Researcher: A phenylalanine on one helix stands out at this site on the target, an ABM domain-containing protein from Actinomycetes. The binder is a nanobody, numbered sequentially along its chain.

The target sequence is MSAEASKGEVVVVTRFKVDPANIEELKAKHDSLVSALRPVASGPREAELGRVDDQTWAVVWRWDTAEQLRTAQQNAQSIPEVAAAFALISDVSGEAVEVAQRV

The starting design is QVQLQESGGGLVQAGESLRLSCAASGGISSIGVMGWFRQAPGKEREFVASILWRNGATYAMDFVKGRFTISRDNSKNTLYLQMNSLKPEDTAVYYCAALLFSAARARDYAKQYWGQGTQVTVSS

The two are predicted to dock like this:
């Protein structure tokens, strides 16, 4: 989908450690987590999982509105896929970034 | 921000039980999931069990099913691990961890916090 920056659009970048042996399971759990979130939060619109180094990976989730992100946060406490992802990763740190410009 | 304070570790004989506790304070309204990990000497830290904070659903590794039970008391903001039928292989430092989800615009939208660890030693 072609995306144009709009008011309220948010990108969340979350970094974490993961055992390299678990990368295929991480990909599967990420897919499952995003699939579980979309019906309840109407997002994320886009979700990418990427490698920073052998042990450090990141997800980049794009949300059309901060309200959708807030809904996802409120529901995270009830989504079993969150507990499954928690088992695979450590040193989790994420930031929400309000989009100001898209060129 | 949350502070996690663990207690309940110690030295026990094989076959005995221990109950670990982890009290959470600070940003407790943001807790999404809490869990236990352990690290035996010379090994990587490994996941034991987790619990979704709001609804209490649990997820645990096969090696502890039937012997360990994770639970929480939301009124005391405390996570528990009941460990029964302990074996020497369960000897490790046990860590409490929490994953918090902050309010939308917060810089720390998602952040994992750790307790100090509590030693469990099981002798035969």
């Amino acid at each position: 989908m072609s995306a144009e920056a709009s008011k309220g659009e948010v990108v969340v970048v979350t970094r974490f450690k993961v055992d390299p042996a678990n990368i295929e399971e991480l990909k599967a759990k990420h897919d499952s987590l995003v699939s579980a979130l979309r019906p309840v939060a109407s997002g994320p619109r886009e979700a990418e999982l990427g490698r920073v180094d052998d042990q450090t990976w990141a997800v980049v989730w794009r949300w059309d509105t901060a309200e959708q992100l807030r809904t996802a946060q409120q529901n995270a406490q009830s989504i079993p896929e969150v507990a499954a992802a928690f088992a695979l990763i450590s040193d989790v740190s994420g930031e929400a970034v309000e989009v100001a410009q898209r060129v | 921000q949350v502070q996690l304070q663990e207690s309940g570790g110690g030295l026990v004989q094989a076959g005995e039980s221990l109950r670990l506790s982890c009290a959470a304070s600070g940003g407790i309204s943001s807790i999404g999931v809490m869990g236990w990990f352990r690290q035996a000497p010379g090994k990587e830290r490994e996941f034991v069990a987790s619990i979704l904070w709001r609804n209490g659903a649990t997820y645990a590794m096969d090696f502890v099913k039937g012997r360990f039970t994770i639970s929480r008391d939301n009124s005391k903001n405390t996570l528990y691990l009941q460990m029964n039928s302990l074996k020497p292989e369960d000897t490790a430092v046990y860590y409490c961890a929490a994953l918090l989800f902050s309010a939308a615009r917060a810089r720390d939208y998602a952040k994992q916090y750790w307790g100090q660890g509590t030693q469990v030693t099981v002798s035969s």

Modeller: That residue is the target's Phe86, and the site runs from its helix to a strand containing Val92, Gly94 and Ala96. Every structure and outcome here is a computed prediction, untested by experiment.

Researcher: The first step makes L99I and K111R in the binder's CDR3. Leu99 rests on the target's Phe86 and Val92, while Lys111 grazes Val92 and Ser93. Do these replacements weaken the interaction?

Modeller: No, the predicted interaction is essentially unaffected, so neither is kept. Both new residues have the same partners as before, plausibly because one stays hydrophobic and the other positive.

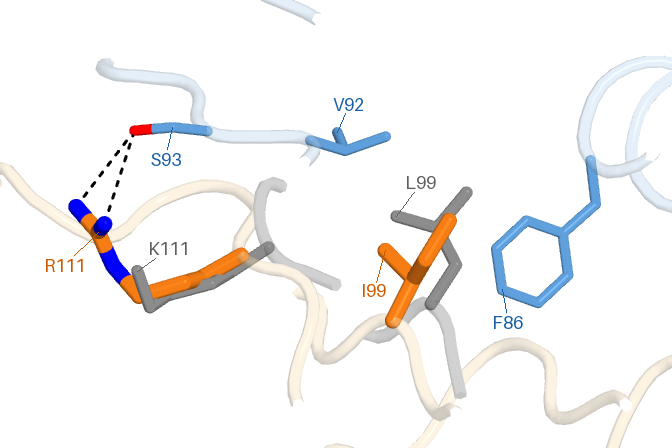
L99I and K111R beside the target's Phe86, Val92 and Ser93, with old side chains gray, new ones orange and target residues blue. In every panel, a dashed line is a polar contact in that particular model; the text counts only contacts that most of the models share.

Researcher: Val33, in the binder's CDR1, lies against the target's Phe86. If the V33A variant were made, would it lose grip?

Modeller: Yes, its modelled grip would loosen, so valine stays. Alanine still reaches the ring, but its lone methyl probably covers less of that nonpolar surface.

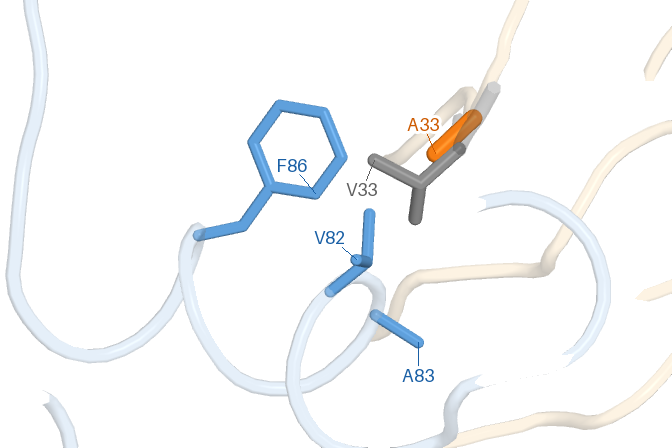
V33A with the target's Val82, Ala83 and Phe86.

Researcher: The binder's Tyr59, in CDR2, covers the target's Ala83, Ala84 and Ala87. Its Tyr109, in CDR3, contacts the target's Val12, Leu69, Gln73, Gly94 and Glu95, with a backbone hydrogen bond to Gly94. Would Y59V with Y109F be an upgrade?

Modeller: No, the prediction is more of a wash, and neither is kept. Val59 only brushes the target's Ala83, while Phe109 retains the backbone bond and most of the packing. Neither the ring at 59 nor the hydroxyl at 109 seems essential.

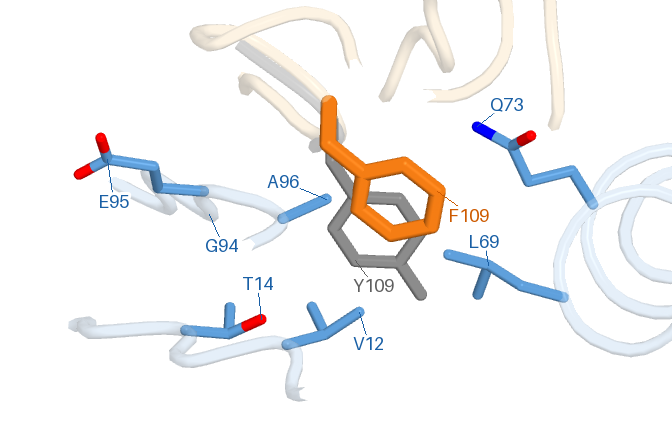
Y109F among the target's Val12, Leu69, Gln73 and Gly94.

Researcher: Take F101L, A103V and Y109D in CDR3. The binder's Phe101 sits on the target's Gln73, Ala76 and Val82, Ala103 skims Gln73, and Tyr109 spans strand and helix. Would these compromise the hold?

Modeller: Yes, they are predicted to compromise it, and are dropped. Val103 remains marginal, Leu101 keeps only the target's Ala76, and Asp109 keeps only Glu95, losing the backbone bond. A short acid seems ill suited to nonpolar surface beside a glutamate, though the blame cannot be divided.

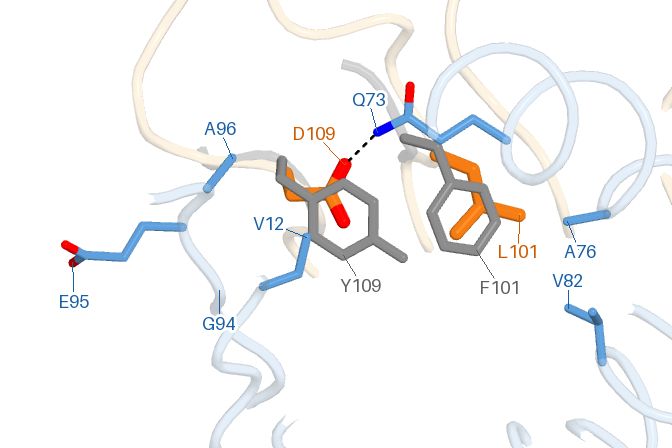
Y109D and F101L with the target's Val12, Gln73, Ala76, Val82 and Glu95.

Researcher: The binder's Gly35, in CDR1, hardly meets the target's Phe86, and Tyr59 covers the helix alanines. What consequence does G35K with Y59V have?

Modeller: Predicted binding becomes much weaker, so both are discarded. Lys35 contacts the target's Phe86 and hydrogen-bonds to its backbone, but the binder's Val33, Phe37 and Ser50 all lose that ring. Val59 touches the target's Ala83 and Ala84 and was tolerated in another pairing, so I suspect lysine crowds the space Phe86 needs.

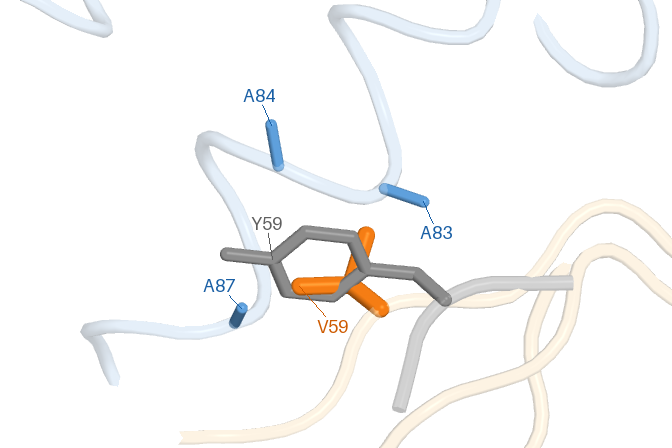
Y59V with the target's Ala83, Ala84 and Ala87.

Researcher: In the binder's CDR2, Trp53 glances off the target's Gln77 and Arg54 leans on it. Where does W53Q with R54W land relative to the best design so far?

Modeller: Below it in the predictions, so it is set aside. Gln53 remains peripheral, while Trp54 reaches the target's Gln77 and Ser78, and the binder's Asn55 gains a hydrogen bond to Ser78. These contacts don't explain the decline.

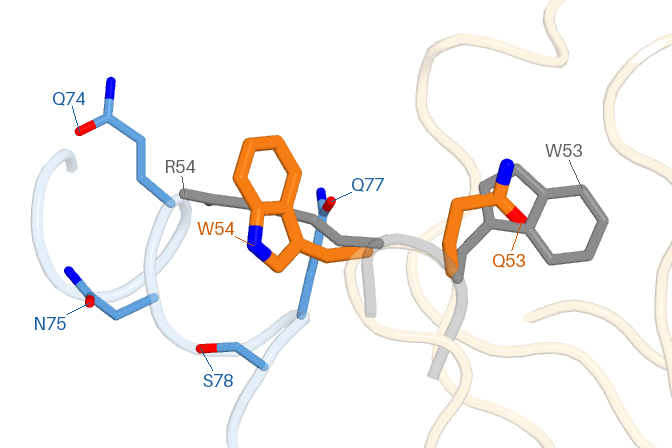
R54W and W53Q near the target's Gln77 and Ser78.

Researcher: The next step combines Y59W, L99I and A104T. The binder's Tyr59 covers the helix alanines, Leu99 meets the target's Phe86 and Val92, and Ala104 lightly touches the area around Leu69. Do they weaken the interaction?

Modeller: No, the computed interaction hardly changes, and none is kept. Trp59 and Ile99 retain the old partners, while Thr104 has no lasting contact. The larger ring apparently finds nothing more to cover.

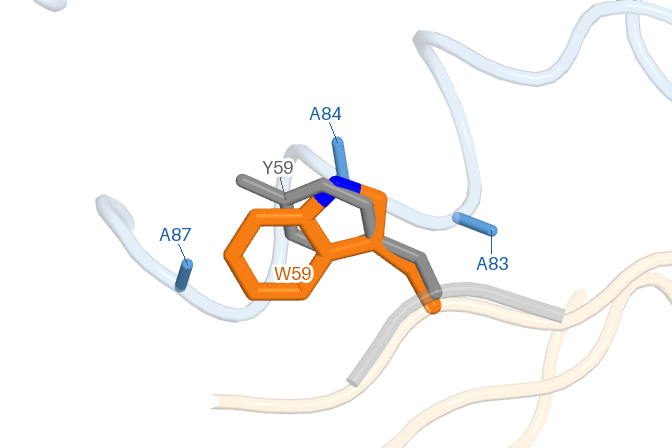
Y59W with the target's Ala83, Ala84 and Ala87.

Researcher: The binder's Ala110, in CDR3, makes a backbone hydrogen bond with the target's Gly94. Would the A110L variant lose grip?

Modeller: No, its predicted grip would tighten, making it the best design so far. Leucine keeps that bond and reaches the target's Val92, probably burying nonpolar surface beside the paired backbones. Farther away, the binder's Ser30 and Arg54 gain hydrogen bonds to the target's Gln77, which may contribute.

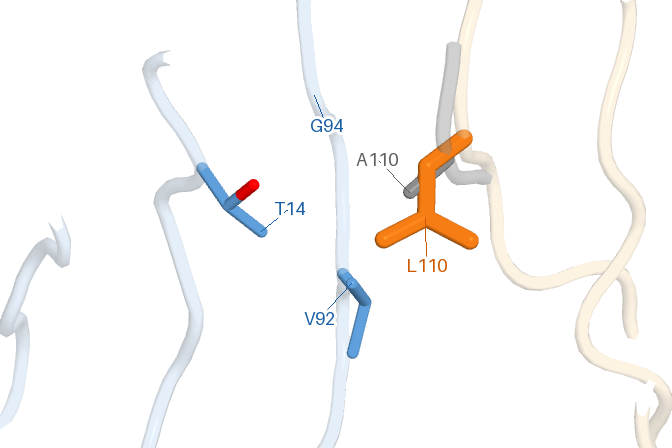
A110L with the target's Thr14, Val92 and Gly94.

Researcher: On that design, suppose someone swapped in L52F, A106R and Y109P. The binder's Leu52, in CDR2, lies along the target from Gln77 to Ala83. In CDR3, Ala106 pairs backbones with the target's Ala96, and Tyr109 with Gly94. Would that be an upgrade?

Modeller: No, a predicted downgrade, so it is not adopted. Phe52 loses the target's Ser78 and Ile79, Arg106 finds no stable partner, and Pro109 gives up the bond to Gly94. Proline is a suspect, but this step cannot single it out.

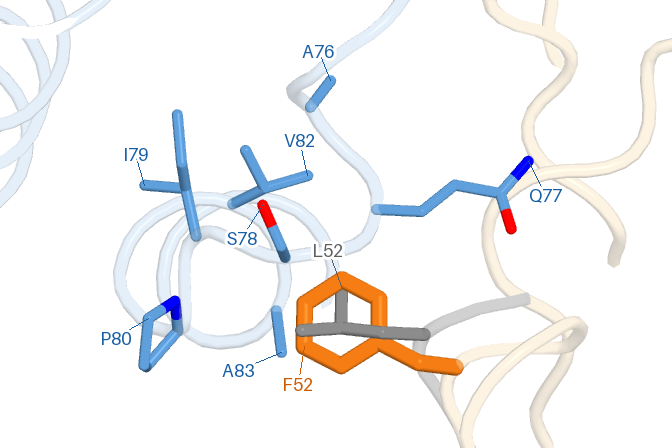
L52F with the target's Gln77, Pro80, Val82 and Ala83.

Researcher: Besides pairing with the target's Gly94, the binder's Tyr109 touches Val12 and Leu69 and hydrogen-bonds to Gln73. Would Y109P alone compromise the hold?

Modeller: Yes, the modelled hold suffers, so tyrosine stays. Proline lies against the target's Gly94, Glu95 and Ala96, but has no backbone NH to donate and falls short of Val12 and Leu69. Both losses probably matter, and could account for the previous result.

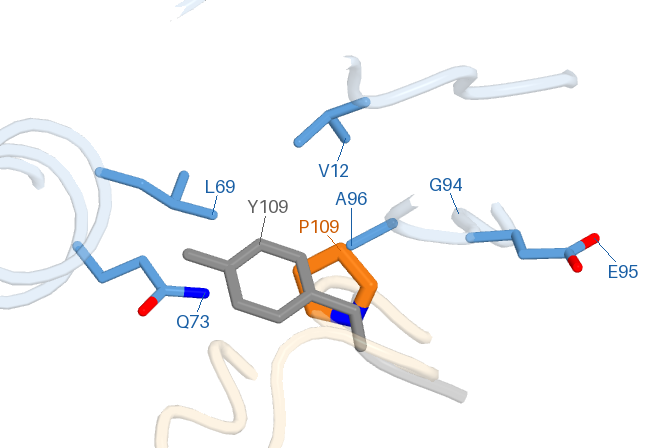
Y109P with the target's Val12, Leu69, Gln73 and Gly94.

Researcher: The binder's Val33 meets the target's Phe86, Leu52 follows Gln77 to Ala83, and Ala106 pairs with Ala96. What consequence do V33I, L52F and A106R have together?

Modeller: Predicted binding becomes stronger, and all three join the best design so far. Ile33 touches the target's Ala83 as well as Phe86, and Phe52 rests on Gln77, Val82 and Ala83. With Tyr109 in place, Arg106 keeps the backbone pairing and forms a salt bridge to the target's Glu98. Fuller packing and complementary charge may both help, but no replacement is isolated.

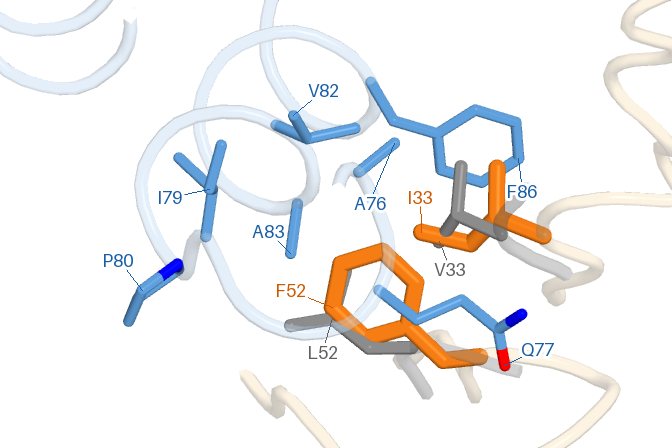
L52F and V33I with the target's Gln77, Val82, Ala83 and Phe86.

Researcher: Now consider F52Y, F101I and D108T. The binder's Phe52 has those contacts, Phe101 touches the target's Gln73 and Ala76 with a backbone bond to Gln73, and Asp108 grazes Gly94. Where does this variant land?

Modeller: Below the best design so far, by prediction, so it is dropped. Tyr52 adds hydrogen bonds to the target's Ile79 and Ala83 backbones, and Thr108 stays marginal. However, Ile101 loses Ala76 and its bond to Gln73, and the binder's Arg106 unpairs from the target's Ala96. Those losses may outweigh the new bonds.

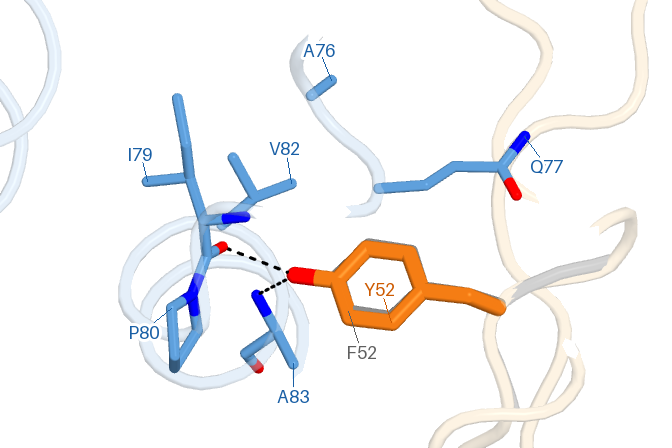
F52Y with the target's Gln77, Ile79, Val82 and Ala83.

Researcher: The binder's Lys111 now rests against the target's Ser93. Does K111R alone weaken the interaction?

Modeller: No, it is predicted to stay about the same, and lysine remains. Arginine touches the same serine, which offers no opposite charge to either long, basic side chain.

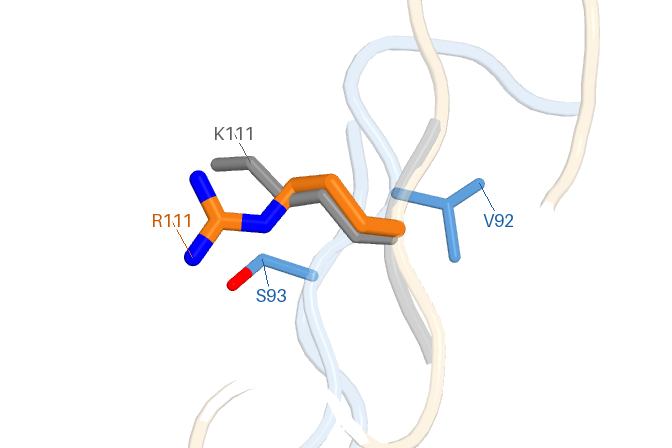
K111R with the target's Val92 and Ser93.

Researcher: Ser50, in the binder's CDR2, borders the target's Phe86. Would the S50W variant lose grip?

Modeller: Yes, its computed grip would loosen, so serine stays. Tryptophan contacts the target's Ala83, Phe86 and Ala87, but the binder's Ile33 and Phe37 lose Phe86. As with lysine at 35, added bulk seems to displace useful packing.

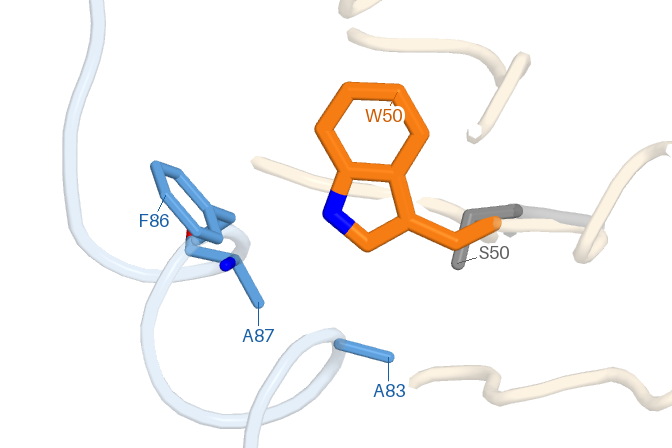
S50W with the target's Ala83, Phe86 and Ala87.

Researcher: The binder's Tyr109 currently touches the target's Leu69, Glu95 and Ala96, and hydrogen-bonds to Gln73 and Gly94. Would Y109L be an upgrade?

Modeller: No, the prediction is level, and tyrosine is retained. Leucine preserves the backbone bond to the target's Gly94 and reaches Val12, Leu69, Gln73 and Glu95. A sizeable hydrophobic side chain appears sufficient, aromatic or not.

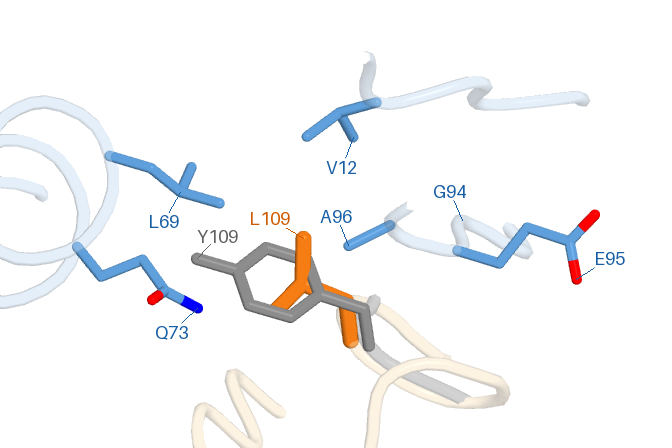
Y109L with the target's Val12, Leu69, Gln73 and Gly94.

Researcher: In the binder's CDR3, Ser102 now only skims the target's Gln73, and Arg105 has no consistent contact. Would S102D with R105N compromise the hold?

Modeller: Unlikely; the hold is predicted to tighten, and both are kept. Asp102 and Asn105 remain just as peripheral, although the binder's Phe101 gains the target's Gln77 and Tyr109 regains Val12. The loop may settle differently, but direct contacts don't explain the gain.

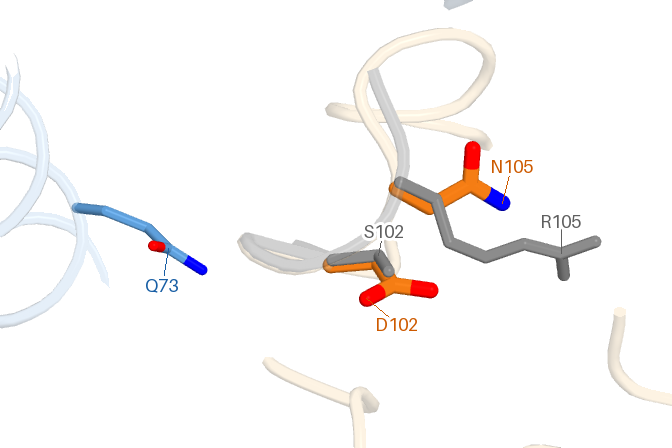
S102D and R105N near the target's Gln73.

Researcher: Which design comes out best overall?

Modeller: The one carrying V33I, L52F, S102D, R105N, A106R and A110L. Its predicted binding is far better than the starting design's, and its interface is modelled with confidence.

Its sequence is QVQLQESGGGLVQAGESLRLSCAASGGISSIGIMGWFRQAPGKEREFVASIFWRNGATYAMDFVKGRFTISRDNSKNTLYLQMNSLKPEDTAVYYCAALLFDAANRRDYLKQYWGQGTQVTVSS

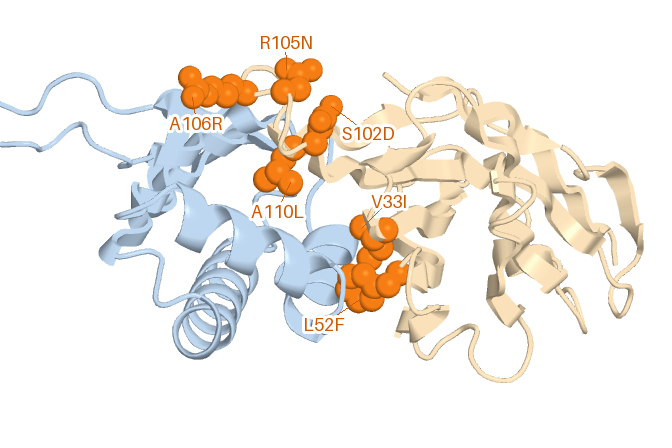
The whole final complex, with the target pale blue, the binder pale orange and side chains that differ from the start as orange spheres.

Researcher: What does this target want from a binder?

Modeller: The predictions favor a snug, largely hydrophobic pocket for the target's Phe86, lined by the binder's Ile33, Phe37, Phe47, Ser50 and Leu99. The binder's Phe52 and Phe101 cover the neighboring surface from Gln73 to Ala83.

They also favor backbone pairing along the target's strand, with the binder's 106 at Ala96, 109 and 110 at Gly94, and 112 at Val92. Position 109 suits a sizeable hydrophobic residue, and leucine beats alanine at 110, although its contact with Val92 does not persist in the final model. Arginine at 106 complements the target's Glu98, while 59 and 111 tolerate some variation.

The predictions argue against shrinking the binder's 33, adding bulk at 50 or probably 35, and putting proline or probably aspartate at 109. Variants with aliphatic replacements at 101 also fare worse, though always alongside other changes.